Scientist: The target is an M48 family metallopeptidase from Eubacteriales, with this sequence: MTGTVAGCREKMYREQARLVCTKQAEYYSKMMGVTYGRIAIKNTRTRWGSCSSLGNLNFHWKLVLMPPAILDYVVIHELAHRKEMNHSSRFWAEVEKILPDYRERRKWLKEHGNEY

The starting binder is a nanobody: EVQLVESGGGLVQPGGSLRLSCAASRFLVIHYSLYWVRQAPGKGLEWVSEIDKYSGTTKYPDSVKGRFTISRDNAKNTLYLQMNSLRPEDTAVYYCAALDDPNGNSLRGLNAEYRGQGTLVTVSS

Backbone model:
Amino acid sequence: MTGTVAGCREKMYREQARLVCTKQAEYYSKMMGVTYGRIAIKNTRTRWGSCSSLGNLNFHWKLVLMPPAILDYVVIHELAHRKEMNHSSRFWAEVEKILPDYRERRKWLKEHGNEY
Amino acid sequence: EVQLVESGGGLVQPGGSLRLSCAASRFLVIHYSLYWVRQAPGKGLEWVSEIDKYSGTTKYPDSVKGRFTISRDNAKNTLYLQMNSLRPEDTAVYYCAALDDPNGNSLRGLNAEYRGQGTLVTVSS
């Protein structure tokens, strides 16, 4: 596939997503006292991020097009699964320790995510 | 390779205005705090302005406050500096700079990861 502007742009966005998500995961994992496995950049439409039982993190490449605060929220959300596997009150307490305003970030993503 | 390219410099009379532009390629400015710095002839680098990646808060030293305005256009991947009421002491090479400063530990762009080649602004009659 040669010469497409869209293909070159998406490749750059995926590279940026890997760079930014990795930097933010390294920073927040130390702050949260957790570890994680591999980071993969995905194009699935089912979710913006996930964390496997082995601690492998997946992030949608389009996160790099969103405000930095939203990318941070998704990274922190997936890292919080290293402490709490389900979305219990304990899970959200872990997120809130890092992001007191997480509800506003979550709301933004629900309201604006489909625009991406 | 990552590039920042400044443009818009030139010769202007005291009291005049210029708008500098800084186009970024091969990285997305939305994820960086952005800065303008300048170097007058025979002087070291001086911080001129900054814009925070999270809040969009802008800051300026007293020497330019009220006269210079930094802005960014994330859709165009571009940074701007509007310079009004220019003075001869504003004569310098102006550089845009980007720093991945996730938590605000910048040295005002003086420790930038990326800096352009600069654009010369000369203010004289």
């Amino acid at each position: 596939m040669t010469g497409t502007v869209a293909g070159c742009r998406e490749k750059m966005y995926r590279e940026q997503a890997r760079l930014v998500c990795t930097k933010q995961a390294e920073y927040y994992s130390k702050m949260m006292g957790v570890t994680y496995g591999r980071i993969a950049i995905k194009n699935t439409r089912t979710r913006w991020g996930s964390c496997s039982s082995l601690g492998n993190l997946n992030f949608h490449w389009k996160l790099v097009l969103m405000p930095p605060a939203i990318l941070d929220y998704v990274v922190i959300h997936e890292l919080a699964h290293r402490k709490e596997m389900n979305h219990s009150s304990r899970f959200w307490a872990e997120v809130e320790k890092i992001l007191p305003d997480y509800r506003e970030r979550r709301k933004w993503l629900k309201e604006h995510g489909n625009e991406y | 390779e990552v590039q920042l390219v400044e443009s818009g410099g030139g010769l202007v009379q005291p009291g005049g205005s210029l708008r500098l532009s800084c186009a970024a390629s091969r990285f997305l400015v939305i994820h960086y705090s952005l800065y303008w710095v300048r170097q007058a002839p025979g002087k070291g680098l001086e911080w001129v302005s900054e814009i925070d990646k999270y809040s969009g808060t802008t800051k300026y030293p007293d020497s330019v406050k009220g006269r210079f305005t930094i802005s960014r256009d994330n859709a165009k991947n571009t940074l701007y500096l509007q310079m009004n009421s220019l003075r001869p002491e504003d004569t310098a090479v102006y550089y845009c700079a980007a720093l991945d400063d996730p938590n605000g530990n910048s040295l005002r762009g003086l420790n930038a990861e990326y800096r352009g080649q600069g654009t010369l602004v000369t203010v004289s009659s």

How does it sit on the target?

Colleague: The structures and binding effects are all computed, not measured, and may be mistaken. Numbering runs sequentially along each chain, without an antibody scheme.

The nanobody covers a mostly helical surface. In CDR1, its Leu28 lies against target Met12, Tyr13 and Val64, and its Ile30 against target Pro68. Binder His31 nestles among target Val20, Val64, Pro68 and Leu71, hydrogen bonding to the Val64 backbone. In CDR2, Tyr54 rests on target Pro68, Ala69 and Asp72, with a hydrogen bond to the aspartate. In CDR3, Asn103 meets target Tyr27, and Glu113 forms a salt bridge with target Lys23.

Scientist: What does F27N/H31L/Y32N do to the binder?

Colleague: It is expected to hurt badly. Binder Phe27 and Tyr32 only graze the target, near Gln16, whereas His31 is well embedded. Leucine is hydrophobic but cannot make the histidine's side-chain hydrogen bond. That is a plausible cost, though the variant has no reliable placement and the edits cannot be separated.

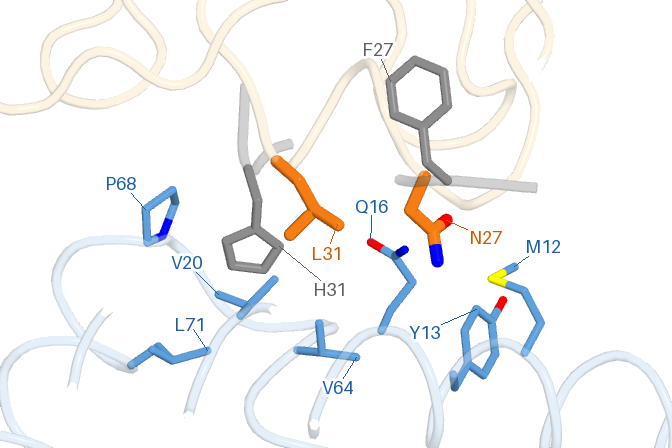
H31L and F27N are laid onto the earlier pose, with old side chains gray, new ones orange, and target residues, including Gln16, Val20, Val64 and Pro68, blue. Throughout, dashed lines are the polar contacts of just the one model drawn; the text follows the consensus of the predictions, so the two can differ.

Scientist: And K53E on the starting design?

Colleague: This edit alone is expected to hurt a great deal. Binder Lys53, in CDR2, only brushes target Pro68, and with glutamate the nanobody cannot be placed with confidence. Losing the positive charge may matter near a patch containing target Asp72, but so faint a contact does not establish the reason.

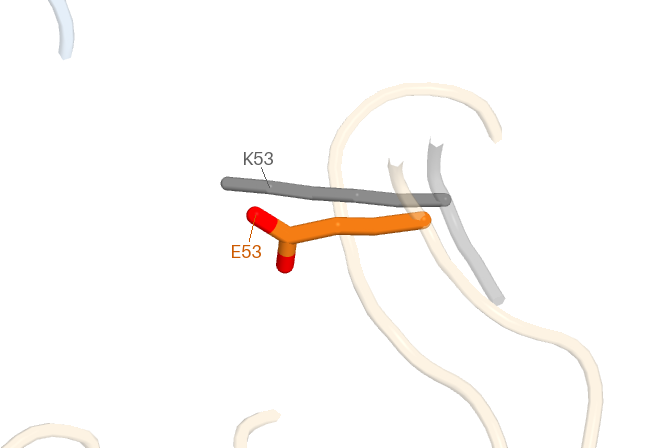
K53E is laid onto the earlier pose, with no target residue close enough to be drawn.

Scientist: What about D100T?

Colleague: That is expected to help, and the variant becomes the current lead. In CDR3, the old aspartate skims target Lys23, and threonine skims both Lys23 and Gln24. The clearer gains lie elsewhere: binder Arg26 adds a salt bridge to target Glu15 and a backbone hydrogen bond to target Gln16, while binder Pro102 settles against target Tyr28. Perhaps a small neutral residue lets the loops seat better.

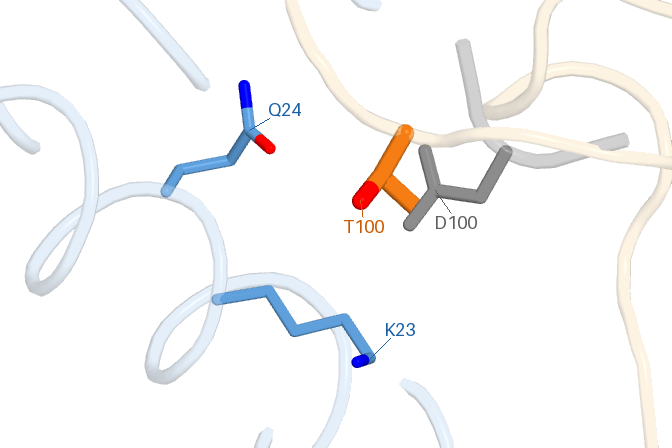
D100T is shown beside target Lys23 and Gln24.

Scientist: Building on that, how does F27V/V29I/T100S fare?

Colleague: It is expected to help too, so all three edits carry forward into the current lead. The contacts do not explain why. Binder Val27 grazes target Gln16 as phenylalanine does, neither residue at binder position 29 holds a steady contact, and Ser100 keeps the light touch on target Lys23 and Gln24. Binder Leu28 even loses its packing against target Met12.

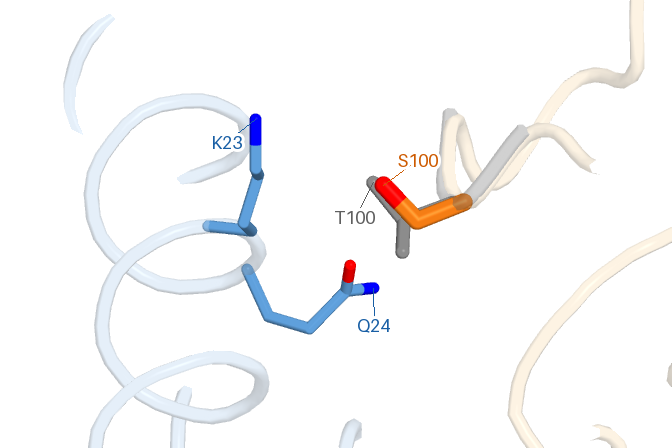
T100S appears with target Lys23 and Gln24.

Scientist: What happens with R26L/P102F?

Colleague: The pair is expected to hurt severely. Binder Arg26 has a backbone hydrogen bond to target Gln16, while leucine merely brushes Gln16 and Met12, although binder Leu28 picks up a backbone bond to that glutamine. Binder Phe102 lies against target Tyr27 and Tyr28, just as proline does. With such similar contacts, the cost may lie in loop shape, and either edit could be responsible.

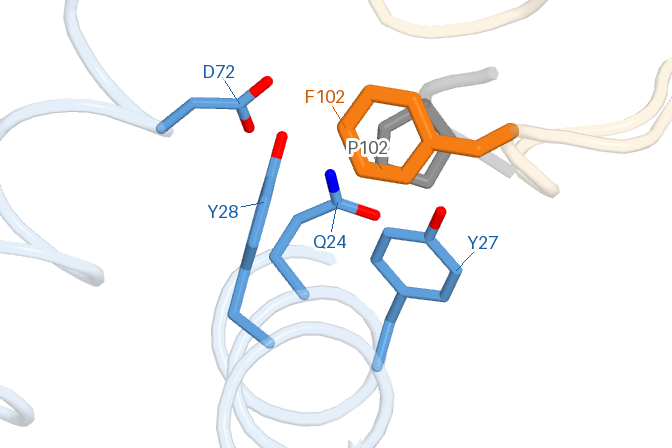
P102F is shown among target Gln24, Tyr27, Tyr28 and Asp72.

Scientist: How about P102L/N103I/Y114F?

Colleague: These edits are expected to hurt greatly. Binder Leu102 still reaches target Tyr27 and Tyr28, but Ile103 replaces the asparagine's hydrogen bond to Tyr27, present in the current lead, with nonpolar contact. Binder position 114 loses a faint touch on target Leu19. New hydrogen bonds, from binder Leu28 to target Gln16 and binder Ser100 to target Lys23, do not compensate. The lost bond or the lost rigidity of proline could be the cause.

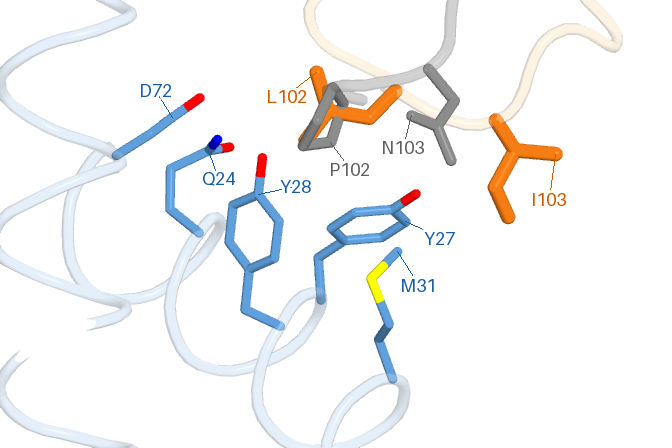
P102L and N103I appear with target residues including Tyr27, Tyr28 and Met31.

Scientist: And Y54L/P102F?

Colleague: This variant is also expected to hurt badly, and its binding arrangement is uncertain. Leucine has neither the flat ring that binder Tyr54 lays against target Pro68 and Ala69 nor a hydroxyl for target Asp72. Binder Pro102 is replaced as well, so the variant alters two separate contact patches, and neither can take the blame alone.

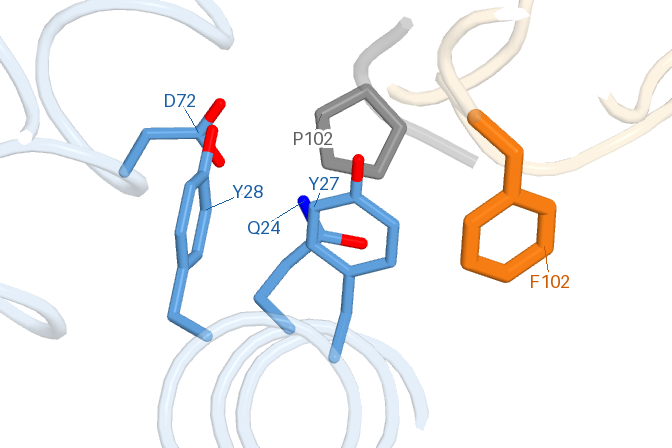
P102F is laid onto the earlier pose near target Gln24, Tyr27, Tyr28 and Asp72.

Scientist: What is the prediction for K53P/N103D?

Colleague: Together they are expected to hurt sharply. In the current lead, binder Lys53 rests against target Pro68 and binder Asn103 hydrogen bonds to target Tyr27. Proline might distort CDR2 as it removes the positive charge, and aspartate swaps a neutral amide for a charged group that cannot donate a hydrogen bond. No dependable complex emerges to distinguish these ideas.

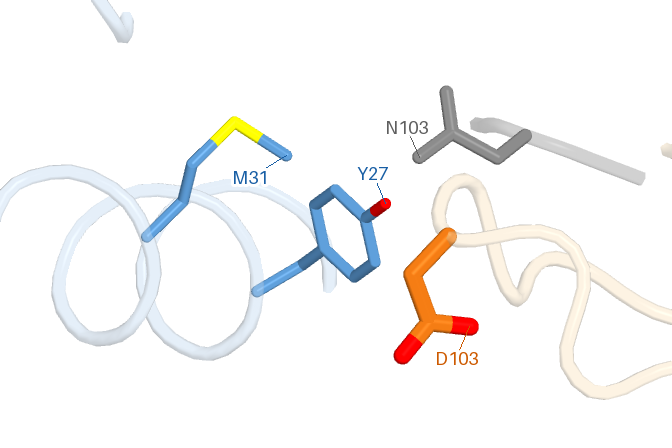
N103D is overlaid on the earlier pose beside target Tyr27 and Met31.

Scientist: Where does V27L/I30L/Y54K land?

Colleague: Far behind the current lead: it is expected to hurt, and the new contacts are unresolved. Binder Val27 is peripheral, but I30L changes the branching of a side chain touching target Pro68. Binder Lys54 could in principle pair with target Asp72, yet a flexible chain may be a poor substitute for the tyrosine's broad ring.

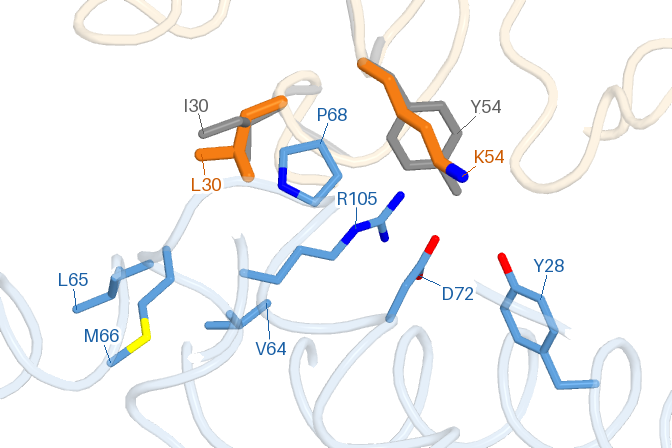
Y54K and I30L are laid onto the earlier pose, with target residues including Val64, Pro68 and Asp72.

Scientist: What does R26G/S100T do?

Colleague: It is expected to hurt heavily, leaving no trustworthy pose. Threonine at binder position 100, beside target Lys23 and Gln24, is compatible with an earlier lead, so suspicion leans toward R26G. Glycine could loosen the backbone that bonds to target Gln16, though no variant isolates that edit.

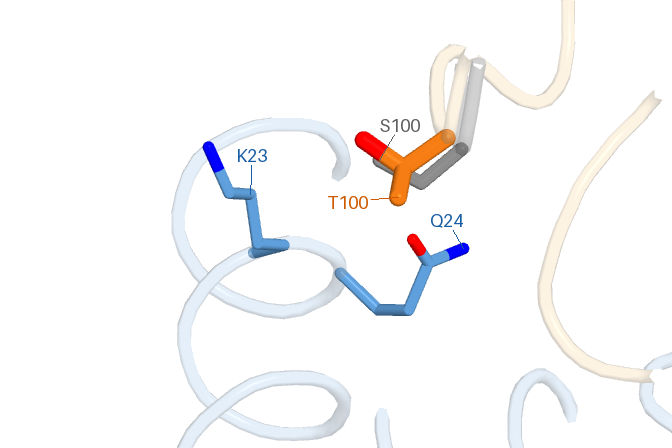
S100T is overlaid on the earlier pose next to target Lys23 and Gln24.

Scientist: And P102R by itself?

Colleague: Arginine there is expected to hurt a lot. Binder Pro102 sits against target Tyr27 and Tyr28, whereas the variant has no convincing fit. Proline's compact ring suits aromatic faces and restrains the backbone, and a long, charged side chain probably reproduces neither property.

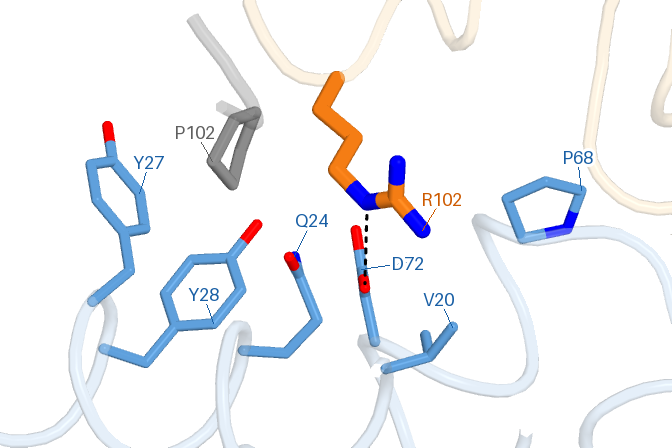
P102R is shown with target residues including Gln24, Tyr27 and Tyr28.

Scientist: How does V27M/Y32W compare?

Colleague: It is expected to help greatly, and it becomes the current lead. Binder Tyr32 only skims target Leu19 and Val20, but Trp32 presses against Leu19 and Lys23. The larger ring plausibly reaches across to the leucine and the hydrocarbon stretch of the lysine. Binder Met27 still just grazes target Gln16. Elsewhere, binder Leu28 gains a backbone hydrogen bond to that glutamine, and binder Ser100 closes in on target Lys23. The contacts point toward tryptophan, but the credit belongs to the pair.

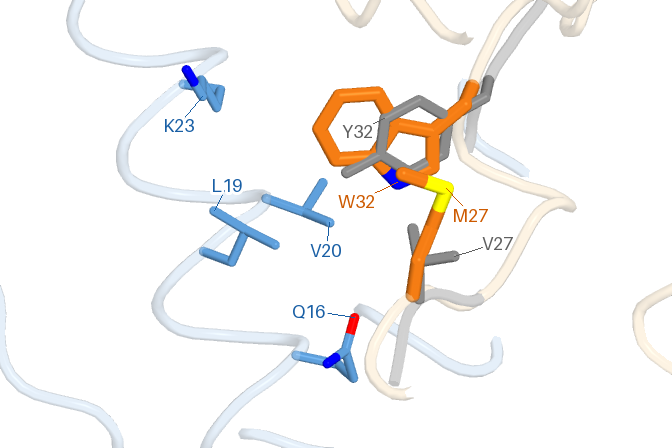
Y32W and V27M appear with target Gln16, Leu19, Val20 and Lys23.

Scientist: From there, what about Y54F/S100R/N103S?

Colleague: That combination is expected to hurt severely, and where it would sit is unclear. Binder Phe54 retains a ring but lacks the hydroxyl for target Asp72. Binder Arg100 brings bulk and positive charge next to target Lys23, while binder Ser103 may be too short to bond with target Tyr27. Any of these could contribute.

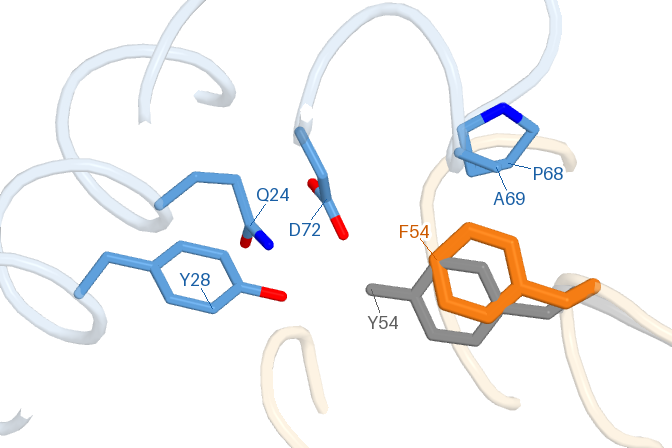
Y54F is laid onto the earlier pose among target residues including Pro68, Ala69 and Asp72.

Scientist: What comes of P102T?

Colleague: Threonine is expected to hurt badly. It touches target Tyr27 and adds a hydrogen bond to it, but loses the proline's contact with target Tyr28. Phenylalanine and leucine keep both tyrosines and still fare poorly, albeit alongside other edits. The inference that fits every replacement is that proline's particular shape and backbone restraint matter.

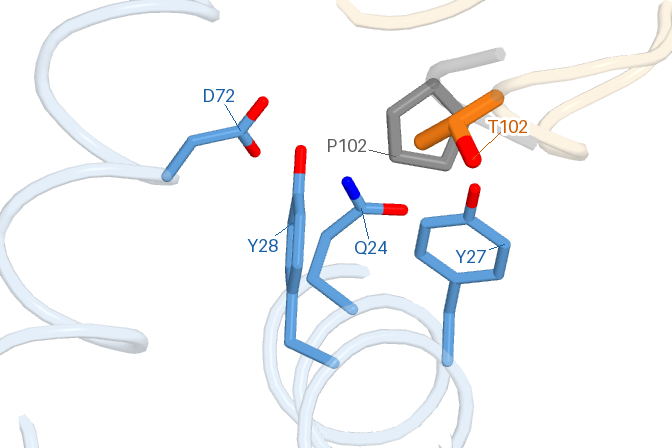
P102T is shown near target Gln24, Tyr27, Tyr28 and Asp72.

Scientist: And I30L/H31V/S100D?

Colleague: The three are expected to hurt by a wide margin, with no reliable structure for the complex. In the current lead, binder His31 hydrogen bonds to the backbones of target Val64 and Met66, which valine's side chain cannot do. I30L reshapes a contact with target Pro68, and S100D restores the aspartate whose replacement is favored in the starting design. Their separate shares are unknown.

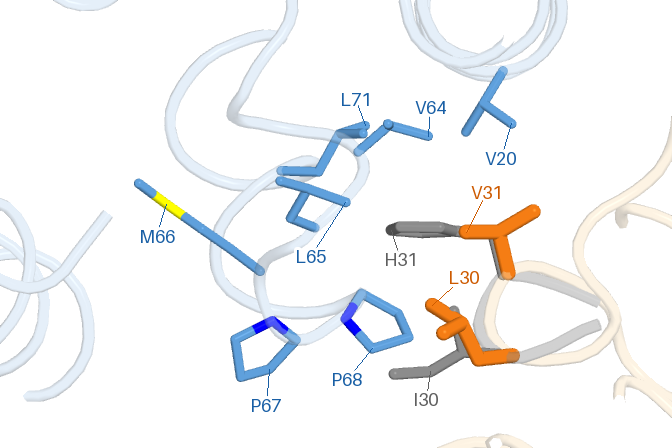
H31V and I30L are overlaid on the earlier pose, with target residues including Val20, Val64, Met66, Pro68 and Leu71.

Scientist: Which design comes out best overall?

Colleague: The lead produced by V27M/Y32W. It differs from the start by F27M/V29I/Y32W/D100S and is predicted to bind far better. Its sequence is: EVQLVESGGGLVQPGGSLRLSCAASRMLIIHWSLYWVRQAPGKGLEWVSEIDKYSGTTKYPDSVKGRFTISRDNAKNTLYLQMNSLRPEDTAVYYCAALSDPNGNSLRGLNAEYRGQGTLVTVSS

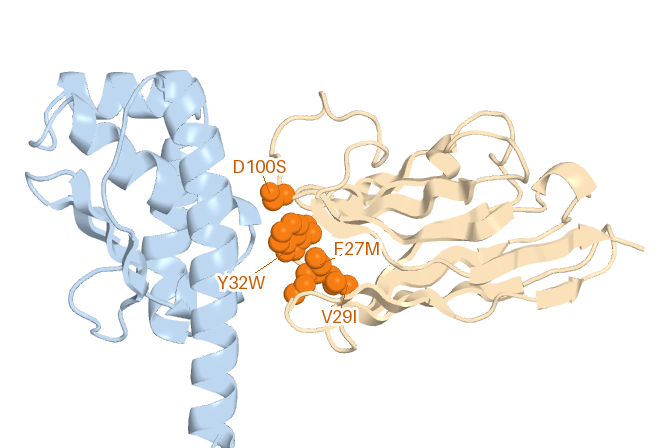
The whole final complex shows the target in pale blue and the binder in pale orange, with side chains that differ from the start as orange spheres.

Scientist: So what does this target want from a binder?

Colleague: The predictions favor close packing, often by rings, supported by well-placed hydrogen bonds. In CDR1, that means His31 among hydrophobic target residues, bonding to the backbone of target Val64 and Met66, and a large aromatic, Trp32, against target Leu19 and Lys23. Binder Leu28 and Ile30 add nonpolar contact, while the backbones of binder Arg26 and Leu28 engage target Gln16.

In CDR2, they favor Lys53 and Tyr54 over target Pro68, with the tyrosine also bonding to target Asp72. In CDR3, they favor a small neutral residue at 100 and proline at 102 against target Tyr27 and Tyr28. Binder Asp101 and Asn103 also meet Tyr27, and binder Glu113 pairs with target Lys23.

The clearest things to avoid, from single edits to the binder, are glutamate at 53, aspartate at 100, and arginine or threonine at 102. Replacing binder Arg26, Ile30, His31, Tyr54 or Asn103 also looks unfavorable, though that rests on combined edits. The predicted gains come from positions that start with little or no contact, but Lys53 shows that a light contact does not always mean a residue is free to change.